Designing a minibinder against a hemerythrin domain-containing protein

The target, a hemerythrin domain-containing protein from Rhodospirillales: MYQMNLRVLQILHDEHLTTLGLLDRFDRVLKKVGPSGAPDTGDAETALLLADVIANMKDEAECHFNFEEEHLFPRFSQLADPGIPAMLRAEHEAIRPLARRLVELGGQAGADGFGAESWREFHQIGRELIERETFHVQKEEMGFLPALDQMLSPDDASQLAEIYAASKGGS

The starting design, a minibinder of 76 residues: MLKALFKAFLDDDDDDDYKGIWEKFKKFPEKFITLFRDFRKNGDGDKSDEREFLKFILKYIEEIFKAMDEYPEKRR

Backbone model:
């Protein structure tokens, strides 16, 4: 496995590991309950997992994707080629509405519980989101981040780490 | 040239371990970045050559990502 040398890329890598772990656990809940059931939200572990997934997907769509689009994709395109950034941006645009709808449905369920229709939609959105985000993260881990780790100067990487930290603090 | 080699690698018709071929395929972009790193260590420091080699590697990695999208059942 490739290990990042630059701090900002290690931070993004760590976020990817957290996301993949949450998505794996989420996938297991969705498979166990099925589209026609309802989760036991009275179970503390299930409730915490759903809350963690929702918070993670919100942060992903609002902070992680924005940082890549504003600061990494332009640098990658200038230093190398716009092909991979264009592909990844299109994936962000497919993932964002799924993440936003998941957050919306999860928030409503936190107040009122899941009904049959809200669970069916949450389940459907969740399964599509898991598939799309997992592949997206794999592409970033397999090629995009390692290439940036070879291309970015240490000074740029240090500035980018500060920019990213500030964006997380302002949310 | 590397596109033709990549296609020949995929067209290797040893059909008894498709999952093993897929696992090699998924590791191919990382192998290329490692090759670029070694190129920089052992080269003459000519940034024009390094940039051209990196661009070439990244176009090949992009083709691998497109292949991943075409065969979703092999992602797992």
């Amino acid at each position: 496995m490739y290990q990042m040398n630059l701090r900002v890329l290690q931070i993004l890598h760590d976020e990817h590991l957290t996301t993949l772990g949450l998505l794996d656990r989420f996938d297991r809940v969705l498979k166990k309950v099925g589209p026609s059931g309802a989760p036991d939200t009275g179970d503390a572990e299930t409730a915490l997992l759903l809350a963690d997934v929702i918070a993670n997907m919100k942060d992903e769509a609002e902070c992680h994707f924005n940082f890549e689009e504003e600061h990494l994709f332009p640098r990658f395109s200038q230093l190398a080629d716009p092909g991979i950034p264009a592909m990844l941006r299109a994936e962000h645009e497919a993932i964002r509405p799924l993440a936003r709808r998941l957050v919306e449905l999860g928030g409503q369920a936190g107040a009122d519980g899941f009904g049959a229709e809200s669970w069916r939609e949450f389940h459907q959105i969740g399964r599509e989101l898991i598939e799309r985000e997992t592949f997206h993260v794999q592409k970033e881990e397999m090629g995009f981040l390692p290439a940036l780790d070879q291309m970015l100067s240490p000074d740029d990487a240090s500035q980018l780490a500060e920019i990213y930290a500030a964006s997380k603090g302002g949310s | 040239m590397l596109k033709a080699l990549f296609k020949a690698f995929l067209d290797d018709d040893d059909d008894d371990d498709y999952k093993g071929i897929w696992e090699k395929f998924k590791k191919f972009p990382e192998k290329f970045i490692t090759l670029f790193r070694d190129f920089r260590k052992n080269g003459d420091g000519d940034k024009s050559d390094e940039r051209e080699f990196l661009k070439f590697i990244l176009k090949y990695i992009e083709e691998i990502f497109k292949a991943m999208d075409e065969y979703p059942e092999k992602r797992r």

The site was a mostly helical surface of the target. It combined nonpolar residues (F76, I84, M87, F135, M142, P146, A147 and M151) with charged and polar ones (D81, E91, K139 and Q150). The starting binder met it with helices 2 and 3. From helix 2, I33 lay against target Y2, P146 and A147, and R40 hydrogen-bonded to target Q150. From helix 3, F65 rested on target I84, M87 and K139, while D69 formed a salt bridge with that lysine.

Nothing here was measured: the structures and the changes in binding all came from computation. Each mutant was made from the best design up to that point, called the current lead, and compared with it.

1. R51M, in binder helix 3, was predicted to strengthen binding. The arginine had only grazed target Q78 and L79, and the methionine just brushed L79. An uncharged, greasy side chain may have suited the neighborhood of a leucine better, but such light contacts did not really explain the gain. This mutant became the current lead.

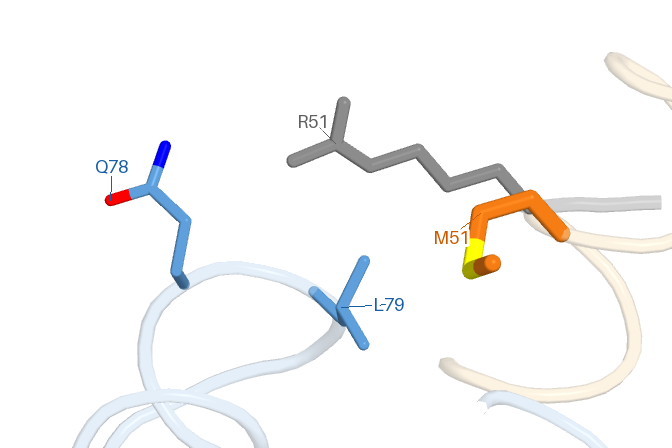
R51M beside target Q78 and L79, with the old side chain in gray, the new one in orange and target residues in blue. Here and below, any dashes link polar atoms that lie close in one sampled model; some don't hold up in repeat predictions, and the text doesn't count them.

2. With I33W in helix 2 and P72Y in helix 3, predicted affinity increased. The tryptophan kept the isoleucine's contacts with target Y2, P146 and A147, added G143, and hydrogen-bonded to the backbone of M142. A glycine leaves room on a helix surface for a broad ring, and the indole NH can donate a hydrogen bond, which isoleucine's side chain cannot. The proline had made no lasting contact, whereas Y72 lay against target E131 and F135 and hydrogen-bonded to E131. Elsewhere, binder Y18 gained contacts with target I130, E131 and T134, and binder E30 lost contacts at the target's N-terminus. Either mutation could have helped, and both were carried forward.

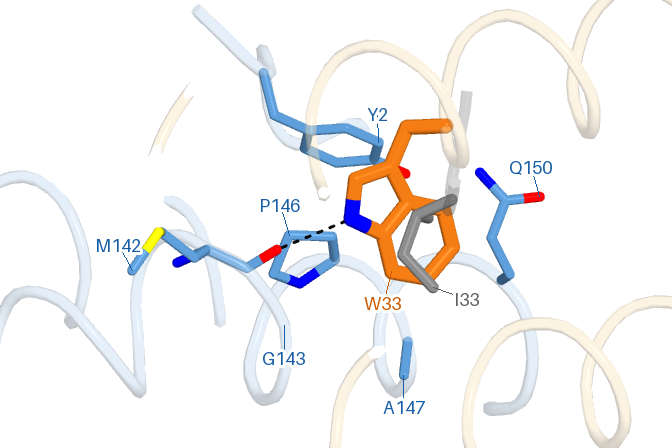
I33W with target Y2, M142, G143, P146, A147 and Q150.

3. R37G in helix 2, together with F65E in helix 3, was predicted to weaken binding greatly. R37 had scarcely reached target Y2, and glycine made no stable contact. F65 had covered target I84, M87, K139 and M142. The glutamate instead touched target F135 and formed a salt bridge with K139, but it sat near the like charge of E91, and the binder adopted a different pose. Putting a charge on a largely nonpolar patch was a likely cost, although glycine may also have destabilized helix 2. The current lead was kept.

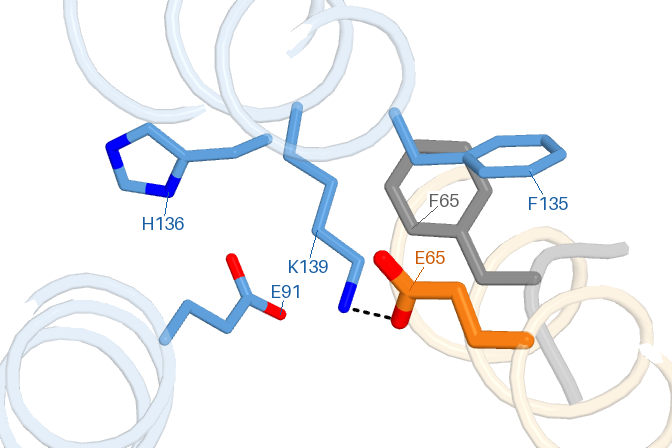
F65E with target E91, F135, H136 and K139, the old binder laid onto the new pose.

4. The helix 3 pair E62I and F65A left predicted affinity about the same. Isoleucine kept the glutamate's contacts with target G83 and I84 without placing a negative charge near D81. Alanine still touched target M87 and K139 but lost I84 and M142, while binder I61 and I64 moved into contact with M142. Relief of repulsion and help from these neighbors may have offset the missing ring. Neither mutation was retained.

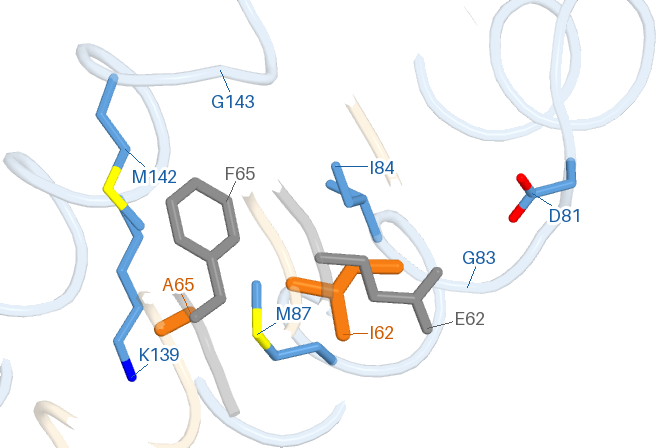
F65A and E62I with target D81, G83, I84, M87, K139, M142 and G143.

5. E30D, in helix 2, made no appreciable difference to predicted binding. The glutamate had been at the limit of contact with target M1, and the shorter aspartate hydrogen-bonded to that residue's backbone. A bond to an exposed chain end competes with water and may be worth little. The current lead stood.

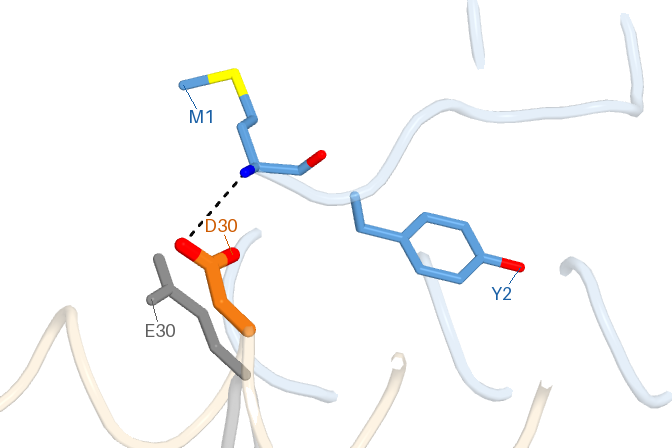
E30D with target M1 and Y2.

6. For E30L, at the same position, predicted affinity was essentially unchanged. Leucine turned the faint contact with target M1 into nonpolar packing. Since neither a hydrogen bond nor a greasy contact had helped, this edge of the site appeared to contribute little. E30 stayed.

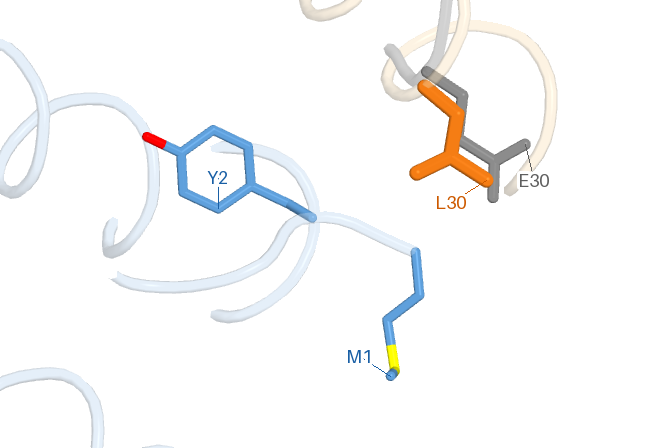
E30L with target M1 and Y2.

7. Y18P, in the loop before helix 2, had little effect on predicted affinity. The tyrosine had hydrogen-bonded to target D27 and leaned on I130, E131 and T134, while proline had no persistent partner. Binder K19 also lost its salt bridge with target D24, and binder I21 left target F135. New contacts may have compensated: binder W22 reached target F135, W33 reached target Q150, and R37 bonded to the backbone of target Q3. The mutation was not adopted.

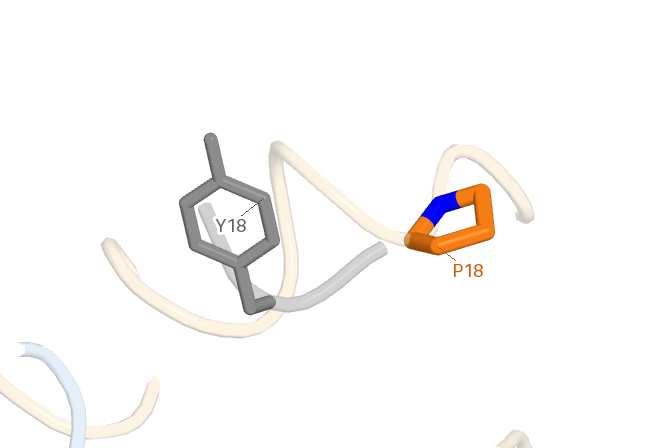
Y18P with the old binder laid onto the new pose and no target residue close enough to be drawn.

8. Combining D69Y in helix 3 with R76E at the binder's C-terminus caused a large decrease in predicted affinity. D69 had formed a salt bridge with target K139, and R76 one with target E128, although each also lay near a like charge (target E91 and R132, respectively). The mutant could not be placed reliably on the target, so its contacts were unknown. Tyrosine removed one ion-pairing charge and glutamate reversed the other, which plausibly explained the loss without showing which mattered more. Both were discarded.

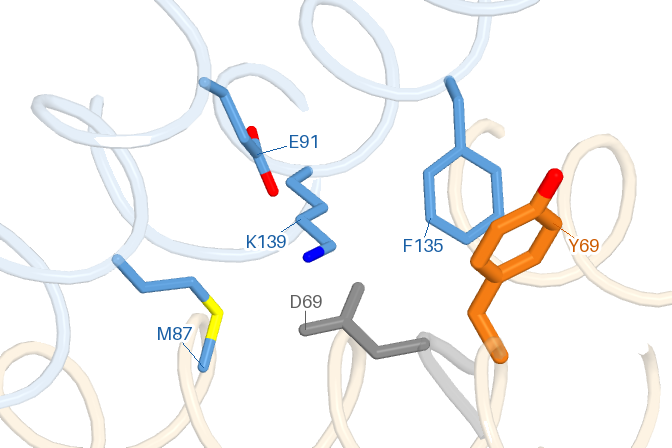
D69Y with target M87, E91, F135 and K139, the mutant laid onto the earlier design's pose.

9. R40L, in helix 2, was predicted to weaken binding. Arginine had hydrogen-bonded to target Q150, which the shorter, nonpolar leucine only skimmed. Farther away, binder W22 lost contact with target M142 and Y72 lost its hydrogen bond to target E131. New contacts from binder F28, E30 and R37 evidently did not make up the difference. This single mutation suggested that position 40 needed a long polar side chain able to reach Q150. The current lead was unchanged.

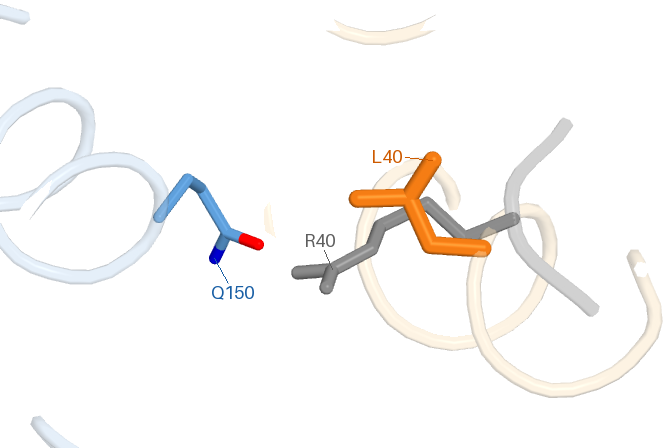
R40L with target Q150.

10. Predicted affinity increased with R40K in helix 2 and M68L in helix 3. Lysine, also a long hydrogen-bond donor, preserved the bond to target Q150. Leucine kept the methionine's contact with target F135 but not with M142. Binder D17 gained a salt bridge with target K31, E30 reached target M142, and F65 exchanged target I84 for G143, which binder I61 no longer touched. Leucine is less flexible than methionine and may have been cheaper to fix in place, but the contacts gave no clear cause. The pair entered the current lead.

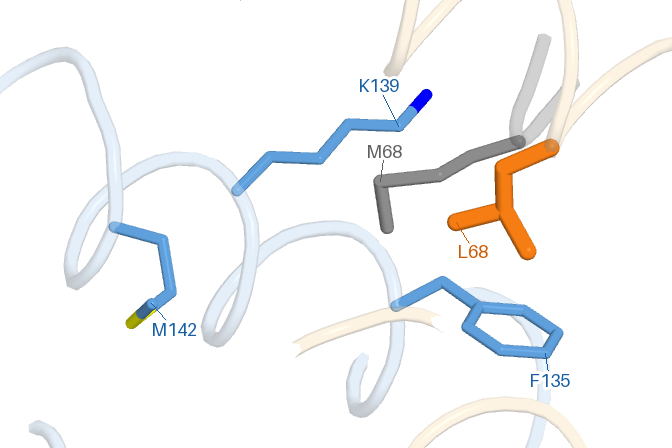
M68L with target F135, K139 and M142.

11. Three helix 2 mutations, W22F, K26R and P29A, were together predicted to strengthen binding. The smaller ring at position 22 kept target F135 and Q138 and traded M142 for T134. R26, like the lysine, was marginal to target M142, and A29 touched it more lightly than proline had. Binder F25 now met M142, and I61 and F65 regained target G143 and I84, respectively, although binder D17 and Y18 lost their bonds to target K31 and D27. Phenylalanine may have fitted better, or alanine may have steadied the helix, but no mutation was isolated. All three were carried forward.

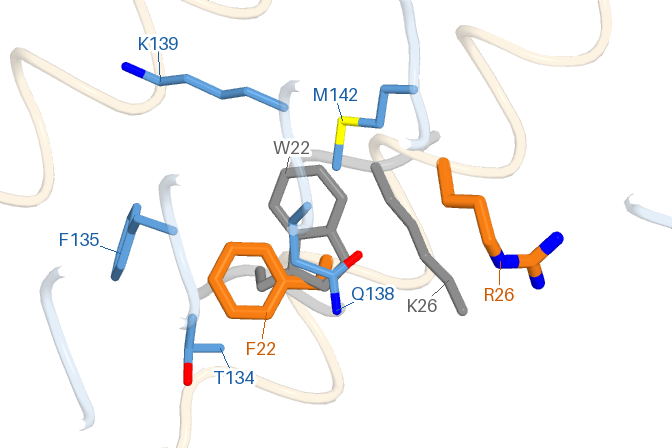
W22F and K26R with target T134, F135, Q138, K139 and M142.

12. A8K in helix 1 and R37K in helix 2 left predicted binding much as it was. Position 8 stayed out of the interface with either side chain. K37 lay against target Y2, where the arginine by then had no regular contact, and binder E30 bonded to the backbone of target M1. Once again, extra contacts at the target's N-terminus brought no evident benefit, and the mutant was set aside.

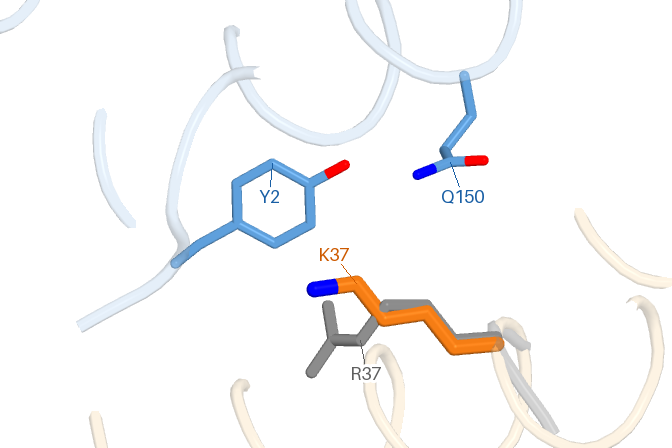
R37K with target Y2 and Q150.

13. With Y18W in the loop and K40A in helix 2, predicted affinity decreased. Tryptophan still touched target F135 but lost the tyrosine's packing and hydrogen bond with E131. Alanine was too short to reach target Q150, and several contacts around binder F22, I61, F65 and L68 shifted. Given that Y18P had been tolerated and R40L had not, the lost bond to Q150 was the likelier cause, though the pair could not prove it. The current lead remained.

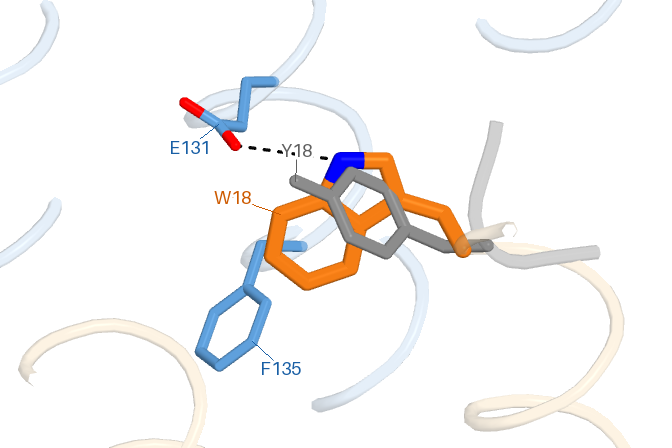
Y18W with target E131 and F135.

14. F22L in helix 2 plus I64F in helix 3 was predicted to weaken binding. Leucine retained target F135 and Q138 but not T134, which binder Y18 picked up. I64 had just grazed target M142, and the larger phenylalanine made no sustained contact with the target. Binder K55 also left target A80. The loss of a flat ring beside F135 may have hurt, or the added bulk at position 64 may have disturbed the binder's own packing. Neither was kept.

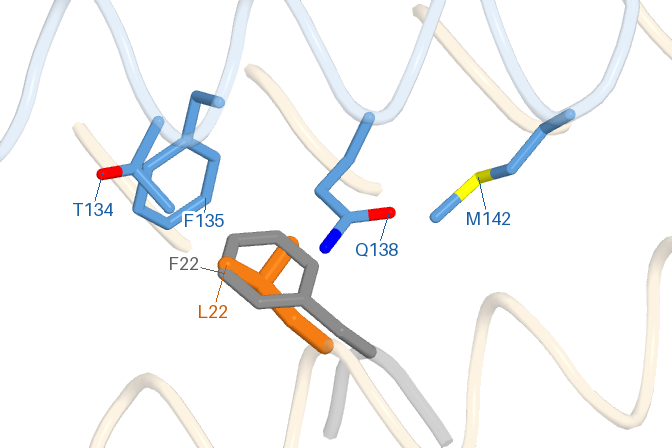
F22L with target T134, F135, Q138 and M142.

15. Predicted affinity decreased sharply for F22W in helix 2 with F65L in helix 3. The restored tryptophan touched only target Q138, giving up T134 and F135. Leucine kept the phenylalanine's contacts with target I84, M87 and K139 and added M142. Elsewhere, binder Y18, I61 and L68 lost contact with target F135, G143 and K139, respectively. Poorer seating around F135 was a possible cause, but earlier leads had carried W22, and the contacts did not fully account for so large a drop. The current lead was retained.

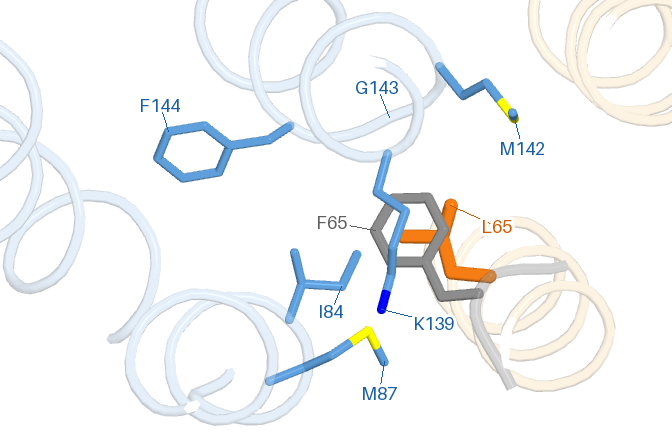
F65L with target I84, M87, K139, M142, G143 and F144.

16. K3F, F25L and Y71F, in helices 1, 2 and 3 respectively, were predicted to weaken binding as a set. Position 3 remained away from the target, L25 touched target M142 as F25 had, and F71 sat more fully against target F135 than the tyrosine had. Nothing in these contacts explained the decrease, which may have arisen within the binder's fold. The set was dropped.

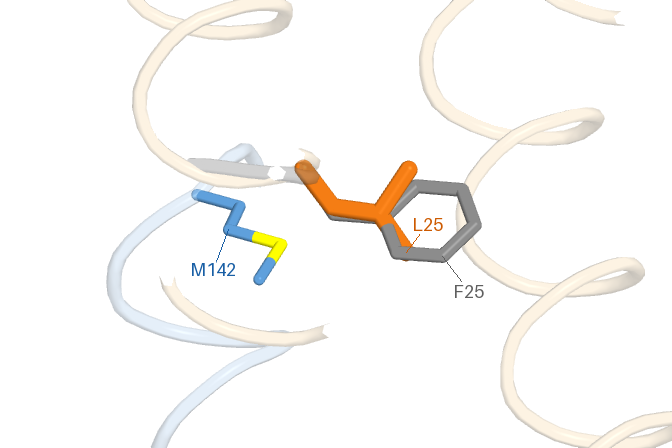
F25L with target M142.

17. F65Y, in helix 3, decreased predicted affinity. Tyrosine kept the contacts with target I84, M87 and K139 and added hydrogen bonds to the backbones of K139 and F144. However, binder Y18, F22 and K55 lost contact with target E131, T134 and A80, respectively. Burying a hydroxyl costs its bonds to water, and accommodating it may have shifted the binder enough to loosen distant contacts. F65 was kept.

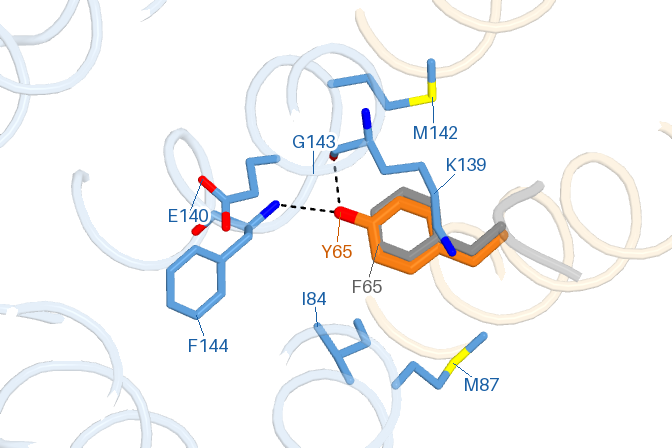
F65Y with target I84, M87, K139, E140, M142, G143 and F144.

The best design overall was mutant 11, which carried W22F, K26R, P29A, I33W, R40K, R51M, M68L and P72Y. It was predicted to bind much more strongly than the starting design, and its interface was modelled with confidence.

Its sequence: MLKALFKAFLDDDDDDDYKGIFEKFRKFAEKFWTLFRDFKKNGDGDKSDEMEFLKFILKYIEEIFKALDEYYEKRR

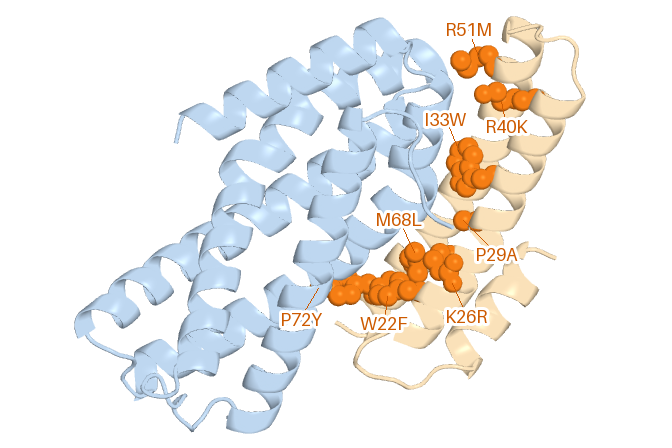
The whole final complex, with the target in pale blue, the binder in pale orange and side chains that differ from the start as orange spheres.

The predictions favored a binder that covered the target's surface from E131 to M151 with aromatic and other nonpolar side chains. Binder F22, L68 and Y72 surrounded target F135, F25 met target M142, and W33 lay over target G143, P146 and A147 while bonding to the M142 backbone. Binder M51, L54 and L58 extended the cover to target M151 and F76. Most of the favored substitutions arrived in groups, so they were supported as combinations. At position 65, facing target I84 and M87, phenylalanine was the safest choice: tyrosine was disfavored on its own, glutamate and leucine appeared only in mutants predicted to bind far more weakly, and alanine was tolerated alongside E62I.

Among polar contacts, the predictions favored a long donor, lysine or arginine, at binder position 40 for target Q150, and keeping the salt bridges from binder D69 to target K139 and from binder R76 to target E128. They argued against removing both bridges together, placing a short or nonpolar residue at position 40, or putting a polar group at position 65. Added contacts with target M1 and Y2 offered no predicted gain.